Interviewer: The target is a transglutaminase-like domain-containing protein: MSMLTLRYLFLAKQAINYVNNTVGVISPNQLPTQTQEQQDERRRCNIELSRMRNSIQERLEPMLGNSNTLSDSFYRKYFLLSNFDTVTSHLGNCGEKTILAFSYLKMRGARPLELFDIDIDNKGEDAHSILVIGRVAGNDLFPNTWNRESVVCDPWNNQCYPSSLYDSKTPFTGRLILNYRYGNNIPR

The starting minibinder is: DFEYEFLEQQLDVFIQLVKKGEKKRAKSLAKFLKEALEYFEKNGRPDIAEDFAKRMKKYLKKL

Structure prediction before any mutation:
Amino acid sequence: MSMLTLRYLFLAKQAINYVNNTVGVISPNQLPTQTQEQQDERRRCNIELSRMRNSIQERLEPMLGNSNTLSDSFYRKYFLLSNFDTVTSHLGNCGEKTILAFSYLKMRGARPLELFDIDIDNKGEDAHSILVIGRVAGNDLFPNTWNRESVVCDPWNNQCYPSSLYDSKTPFTGRLILNYRYGNNIPR
Amino acid sequence: DFEYEFLEQQLDVFIQLVKKGEKKRAKSLAKFLKEALEYFEKNGRPDIAEDFAKRMKKYLKKL
Repeated sequence: MSMLTLRYLFLAKQAINYVNNTVGVISPNQLPTQTQEQQDERRRCNIELSRMRNSIQERLEPMLGNSNTLSDSFYRKYFLLSNFDTVTSHLGNCGEKTILAFSYLKMRGARPLELFDIDIDNKGEDAHSILVIGRVAGNDLFPNTWNRESVVCDPWNNQCYPSSLYDSKTPFTGRLILNYRYGNNIPR
Repeated sequence: DFEYEFLEQQLDVFIQLVKKGEKKRAKSLAKFLKEALEYFEKNGRPDIAEDFAKRMKKYLKKL
């Protein structure tokens, strides 16, 4: 295992710890549902999360013009809005946790950074979000083509691993979707 | 500057946690903030790091 891979794994573990322990983000979709009290708490958390997501969407709407839609400016504002709500509420599912981990890793100088979704079972209905650190080669859709130094950071699933282990470690099957890349461009 | 705005947000949250008496979370976030100040020192902005450290000092005493 290369020194670079070990560095990325260390940083990924720190990002996961920052999200799950330092900030203490609770994912409503991981809350227990065995009692009515637990079910009520999960419902309350889901309502709050939806309210925050709708507020962010409304604040981003002015940026959806043709020239700036899905620009670096858009993602910058989106991530900062999401980070603020996540840290102040301590609530977030995989998307919010991944965005917060991205911001931590960016502050720590990890580059490049990519946010992926897994389109669970290719249904277009539900997604799982992950980070990839240090990918500089390979086809977006096929982790077995990625450079061996790259690392997957999955705060929601509380795991990080070399990207070569993606098939054995991923909690979900489905098509990968690259949503955002920060850092050096990948040729092709 | 994304890192500056992110750090500002974390400082605001830190202050609110101290005011609410949530000392465990405030201490954890303070540790992150102190590490993050190194980013600005290494990137030619020790003025920002010094400013953030000064703004934290009042609230660190309450922990």

Designer: All structures and binding effects here are computed, not measured.

Interviewer: Should I prioritize Val13Ile/Gln16Glu/Phe40Ala when choosing which binders to make?

Designer: No, predicted binding falls sharply. The binder's Ile13 meets target Val87 just as valine does, and positions 16 and 40 have no lasting contact before or after. The contacts don't explain the drop. The starting design remains our template.

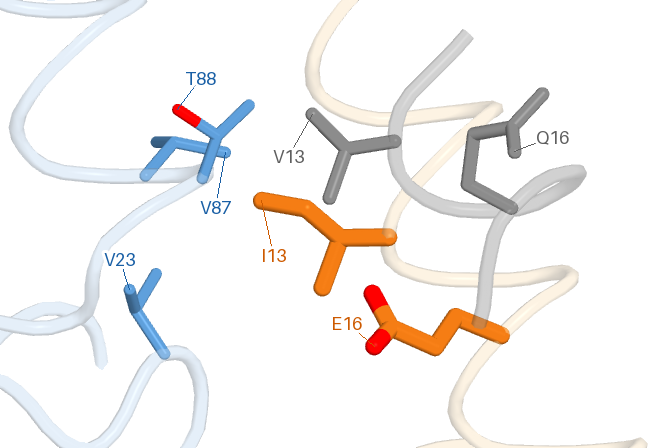
Val13Ile/Gln16Glu with target Val23 and Val87, showing old side chains in gray, new ones in orange and target residues in blue. Throughout, dashed lines are the polar contacts of just the one model drawn; the description keeps to bonds found in a majority of the models.

Interviewer: I only have budget for variants that improve binding. Does Gln10Met/Ser28Asn/Phe32Tyr qualify?

Designer: It doesn't; modelled binding goes down. The binder's Met10 touches target Tyr18 without glutamine's hydrogen bond, and Asn28 loosens serine's contact with target Thr22. Tyr32 trades target Tyr104 for Thr22 and a hydrogen bond to Asn17, apparently too little compensation.

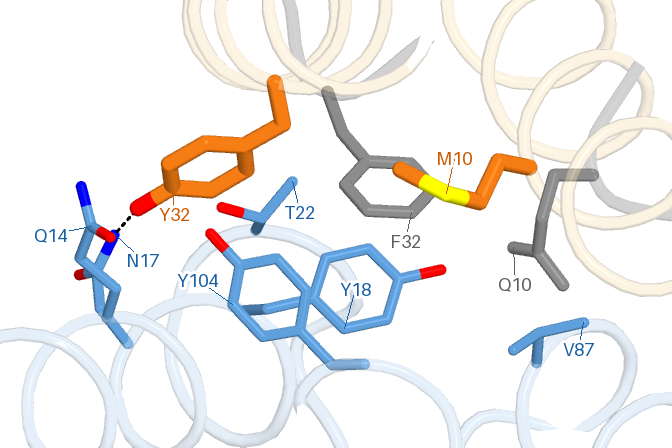
Phe32Tyr/Gln10Met with target Asn17, Tyr18, Thr22 and Tyr104.

Interviewer: Should Phe2Trp/Phe32Asn/Glu35Lys go into the affinity-maturation round?

Designer: No; it is predicted to undermine binding severely, and no reliable pose emerges. In the template, Phe2 nestles among target residues including Phe79 and Leu80, while binder Phe32 lies against target Tyr18 and Tyr104. A bulkier ring and a small polar amide may fit those surfaces poorly.

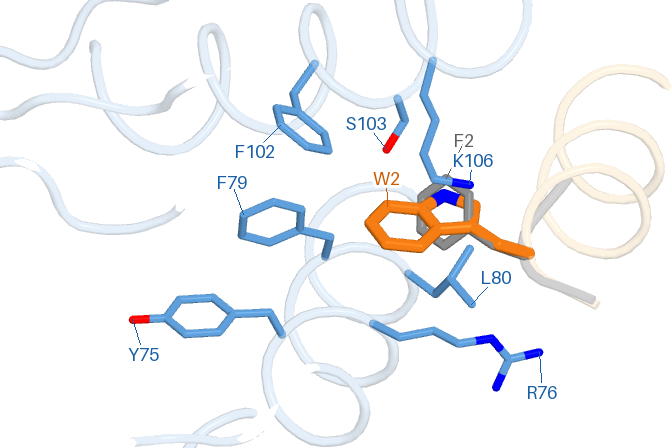
Phe2Trp with target Arg76, Phe79, Leu80 and Lys106.

Interviewer: Would Val13Leu/Glu35Asp/Asp51Glu make a stronger or a weaker candidate?

Designer: Much stronger, the predictions suggest, and it becomes the template. The binder's Leu13 reaches farther than valine, adding target Val23 to Val87, while Asp35 and Glu51 make no steady contact. Binder Arg25 also gains hydrogen bonds to the backbone of target Thr22 and Val23. Better hydrophobic filling and those bonds may both help, though no change is isolated.

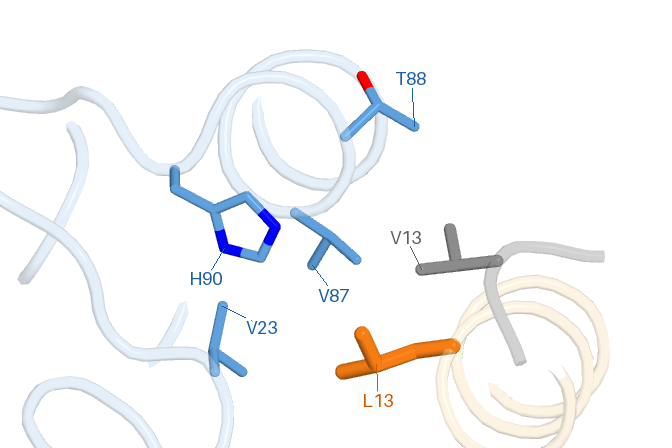
Val13Leu with target Val23 and Val87.

Interviewer: With Gln9Trp/Arg25Ala/Phe32Leu, does the binder become less sticky toward the target?

Designer: Yes, far less sticky in the model, and its pose shifts. The binder's Trp9 loses glutamine's hydrogen bond to the backbone of target Leu80, and Ala25 cannot replace arginine's backbone bonds. Leu32 still touches target Tyr104 and Met107, so I suspect the missing polar anchors.

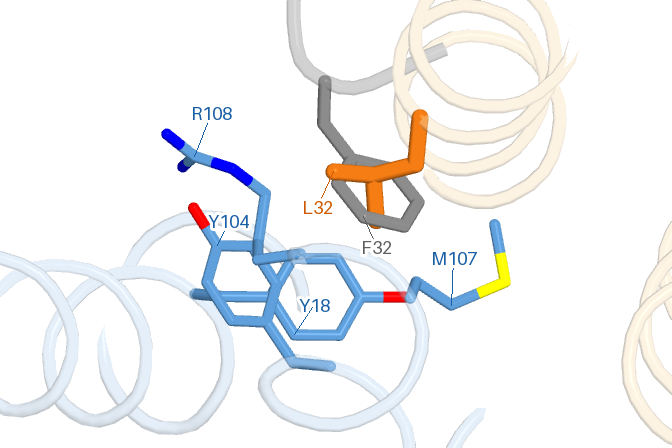
Phe32Leu with target Tyr18, Tyr104 and Met107.

Interviewer: Does Arg25Thr/Ala36Ile deserve priority?

Designer: No, computed binding falls steeply. The binder's Thr25 touches target Thr22 but seems too short for arginine's backbone bonds. Ile36 meets target Met107 more fully than alanine does, yet binder Phe6 loses target Leu100 and Tyr104.

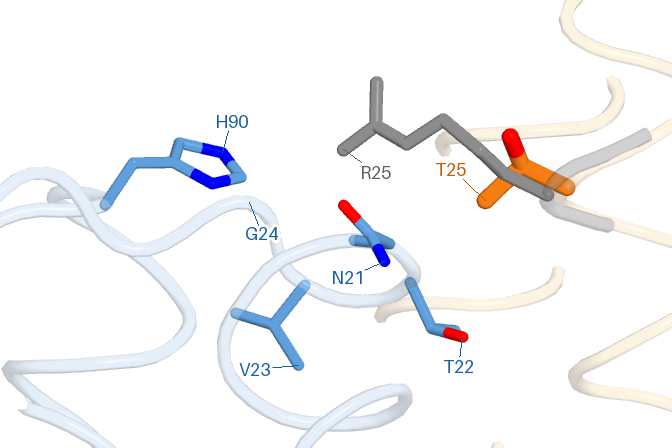
Arg25Thr with target Asn21, Thr22 and Val23.

Interviewer: Does Gln10Asn/Ser28Phe/Leu29Phe qualify for my budget?

Designer: It doesn't; predicted binding goes far down. The binder's Asn10 keeps the hydrogen bond to target Tyr18, but Phe28 forfeits serine's bond to target Thr22, and Phe29 exchanges target Tyr18 for Val23. Binder Leu13 loses that valine, so the new rings may crowd this patch.

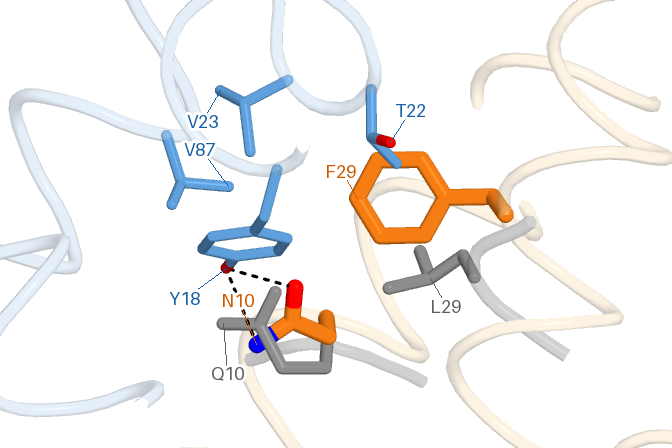
Leu29Phe/Gln10Asn with target Tyr18, Thr22 and Val23.

Interviewer: Should Gln10Asn/Lys34Leu go into affinity maturation?

Designer: Yes; it is expected to boost binding, and becomes the template. The binder's Asn10 preserves the bond to target Tyr18 with a shorter amide side chain, and binder Phe6 now touches that ring too. Position 34 stays off the interface. Either change could be responsible, but the result suggests that the phenylalanines caused the previous trial's loss.

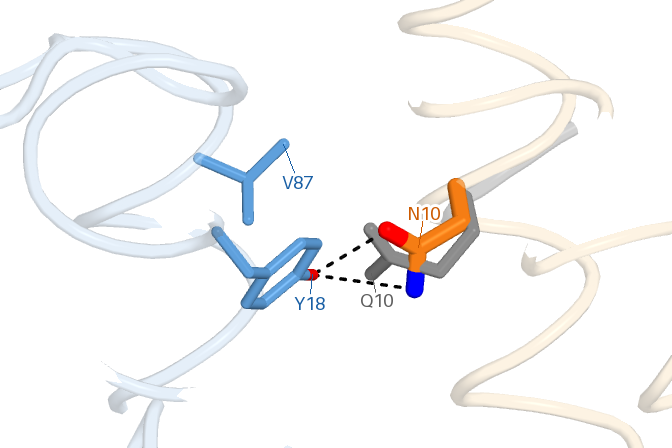
Gln10Asn with target Tyr18 and Val87.

Interviewer: Is Glu5Arg/Phe6Ile/Ser28Ala a stronger or a weaker candidate?

Designer: Much weaker, by prediction. The binder's Phe6 spans target Tyr18, Asn83, Leu100, Ser103, Tyr104 and Met107, whereas isoleucine reaches only Leu80 and Asn83. That pocket probably needs the broad ring. Binder Ala28 also lacks the hydroxyl that bonds to target Thr22, while position 5 keeps its contact with target Leu80.

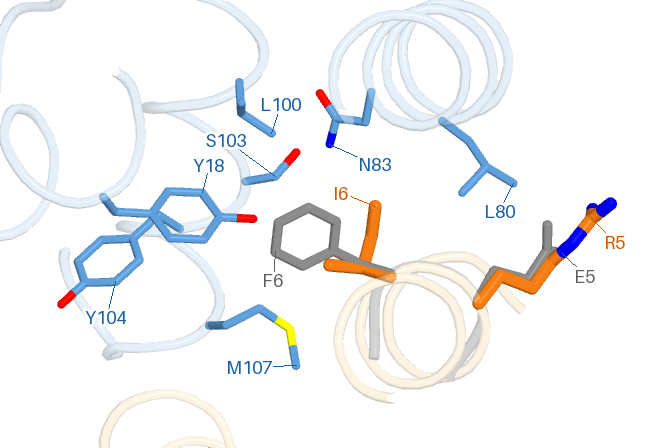
Phe6Ile/Glu5Arg with target Leu80, Asn83, Leu100 and Tyr104.

Interviewer: Does Phe2Met/Leu17Val/Arg25Gln leave the binder less sticky?

Designer: Yes, it is modelled as less sticky. The binder's flexible Met2 keeps target Arg76 and Leu80 but loses Ser103 and Lys106. Gln25 retains the backbone bond to target Thr22 but not Val23, and Val17 gives up a faint contact. Methionine and glutamine look like only partial substitutes.

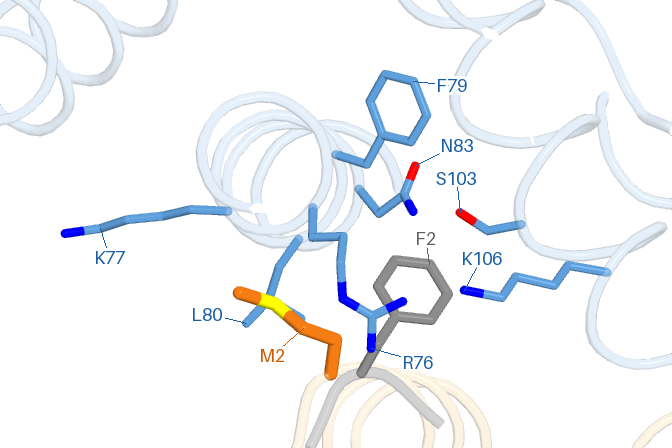
Phe2Met with target Arg76, Leu80, Ser103 and Lys106.

Interviewer: Should I prioritize making Glu3Trp/Phe6Val/Leu29Tyr?

Designer: No, predicted binding plunges, with no trustworthy pose to inspect. The changes remove binder Glu3, which forms a salt bridge with target Lys106, shrink the pocket-filling Phe6, and enlarge Leu29 beside target Tyr18. Any of these could contribute.

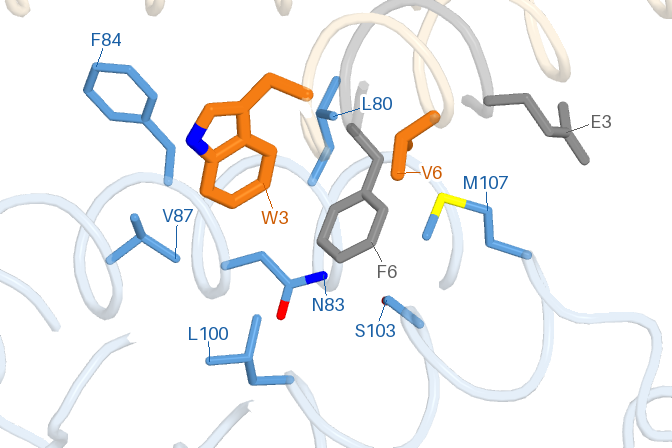
Phe6Val/Glu3Trp with target Asn83, Leu100 and Met107.

Interviewer: With money only for improvements, can I include Arg25Thr/Phe32Val?

Designer: No; computed binding drops heavily, and the binder sits differently. Its Thr25 only grazes target Thr22 and Val23, where arginine bonds to the backbone. Val32 keeps target Tyr104 and Met107 but swaps Arg108 for Tyr18. Losing arginine again looks costly, although it never changes alone.

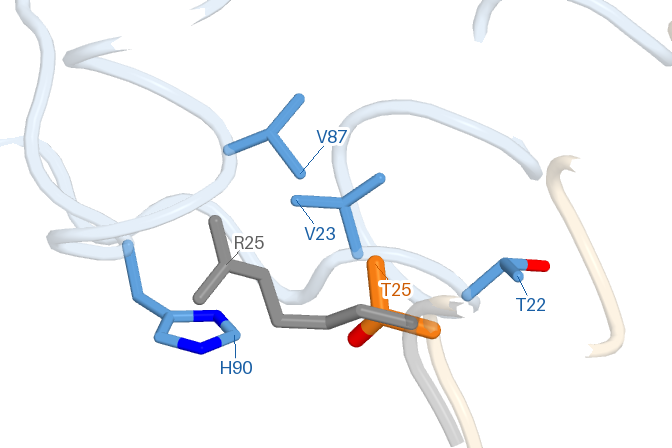
Arg25Thr with target Thr22 and Val23, the old binder overlaid on the new pose.

Interviewer: Does Phe2Leu/Leu13Gln/Arg25Asn belong in the maturation round?

Designer: No; it is expected to weaken binding greatly. Of phenylalanine's partners, binder Leu2 keeps only target Leu80, adding Leu81. Polar Gln13 merely brushes the target valines that leucine covers, and Asn25 has no steady partner. Binder Phe6 also loses part of its pocket, suggesting that several anchors loosen together.

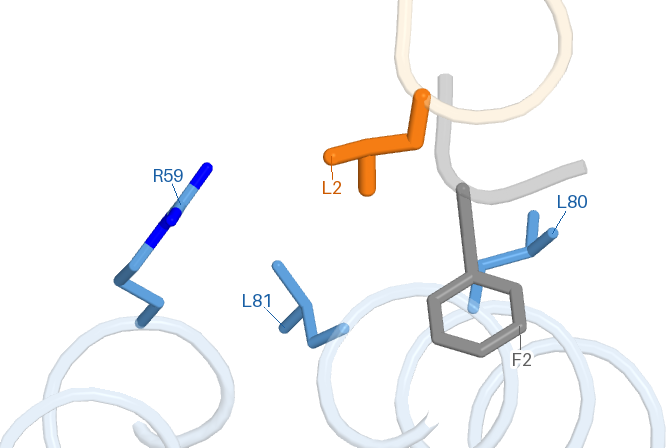
Phe2Leu with target Leu80 and Leu81, the old binder overlaid on the new pose.

Interviewer: Would Gln9Val/Leu13Trp/Leu29Val be stronger or weaker?

Designer: Far weaker, the model suggests. The binder's Val9 touches target Phe84 and Val87 but cannot make glutamine's bond to the Leu80 backbone. Bulky Trp13 trades target Val23 for His90, and the shorter Val29 withdraws from target Tyr18. Hydrophobicity apparently cannot replace fit and hydrogen bonding here.

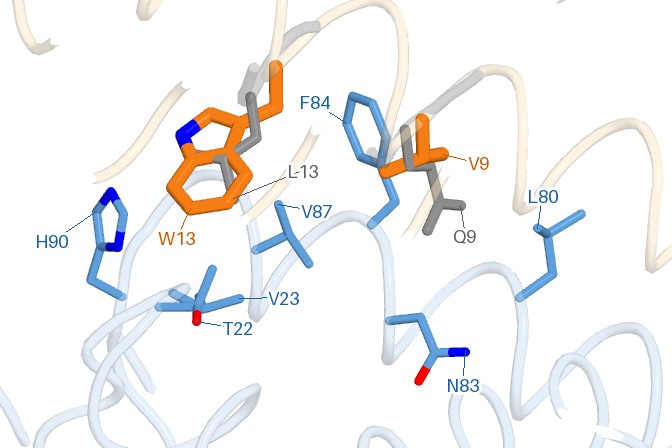
Leu13Trp/Gln9Val with target Val23, Leu80, Phe84, Val87 and His90.

Interviewer: With Gln16Lys/Phe40Leu/Lys62Met, does the binder become less sticky?

Designer: No, it is predicted to be stickier, and becomes the template. The binder's Leu40 settles against target Met107, a hydrophobic contact that phenylalanine lacks, while positions 16 and 62 stay off the interface. Binder Gln9 gains a bond to the backbone of target Phe84, though binder Glu3 loses its salt bridge. Leu40 plausibly contributes, but its effect is not isolated.

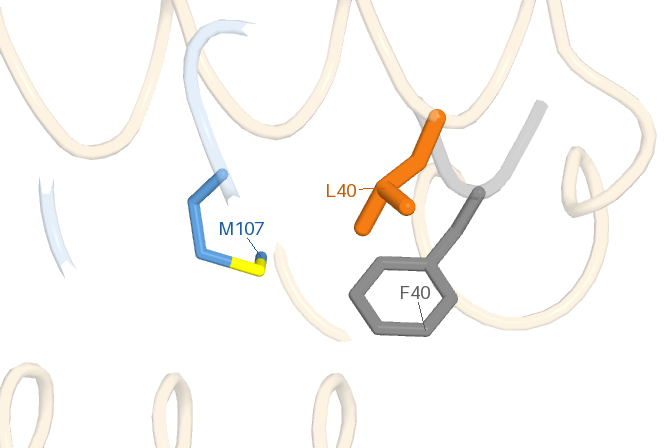
Phe40Leu with target Met107.

Interviewer: Which design is best overall?

Designer: That template, with a confidently modelled interface and far better predicted binding than the start. It carries Gln10Asn/Val13Leu/Gln16Lys/Lys34Leu/Glu35Asp/Phe40Leu/Asp51Glu/Lys62Met, and reads: DFEYEFLEQNLDLFIKLVKKGEKKRAKSLAKFLLDALEYLEKNGRPDIAEEFAKRMKKYLKML

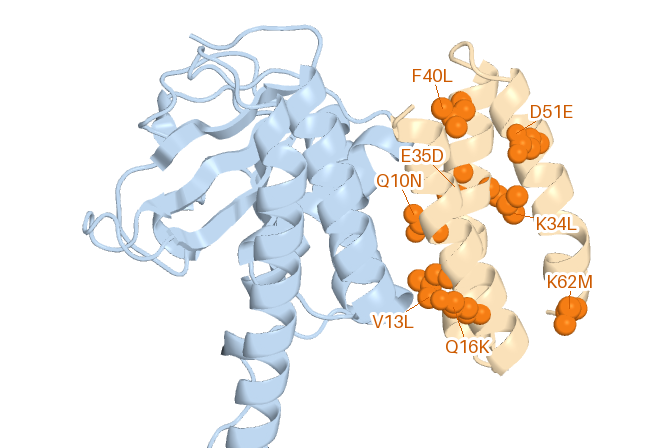
The final complex, with the target pale blue, the binder pale orange and side chains that differ from the start as orange spheres.

Interviewer: What does this target want from a binder?

Designer: On the binder's first helix, the predictions favor phenylalanine at 2, against target Arg76 and Leu80, and at 6, in the pocket lined by target Leu100, Tyr104 and Met107. They favor amides at 9 and 10, bonding to the target's backbone and Tyr18 respectively, and leucine at 13, bridging target Val23 and Val87.

On the second helix, they favor Arg25 for reaching the backbone of target Thr22 and Val23, a small hydroxyl at 28, and leucine at 29. The binder's Phe32 and Leu40 give target Met107 hydrophobic cover.

Since the changes come in groups, these preferences are inferences. Still, the predictions argue against replacing the anchoring phenylalanines, shortening binder Arg25, removing the hydrogen-bonding groups at 9, 10 and 28, or putting large rings at 13, 28 and 29.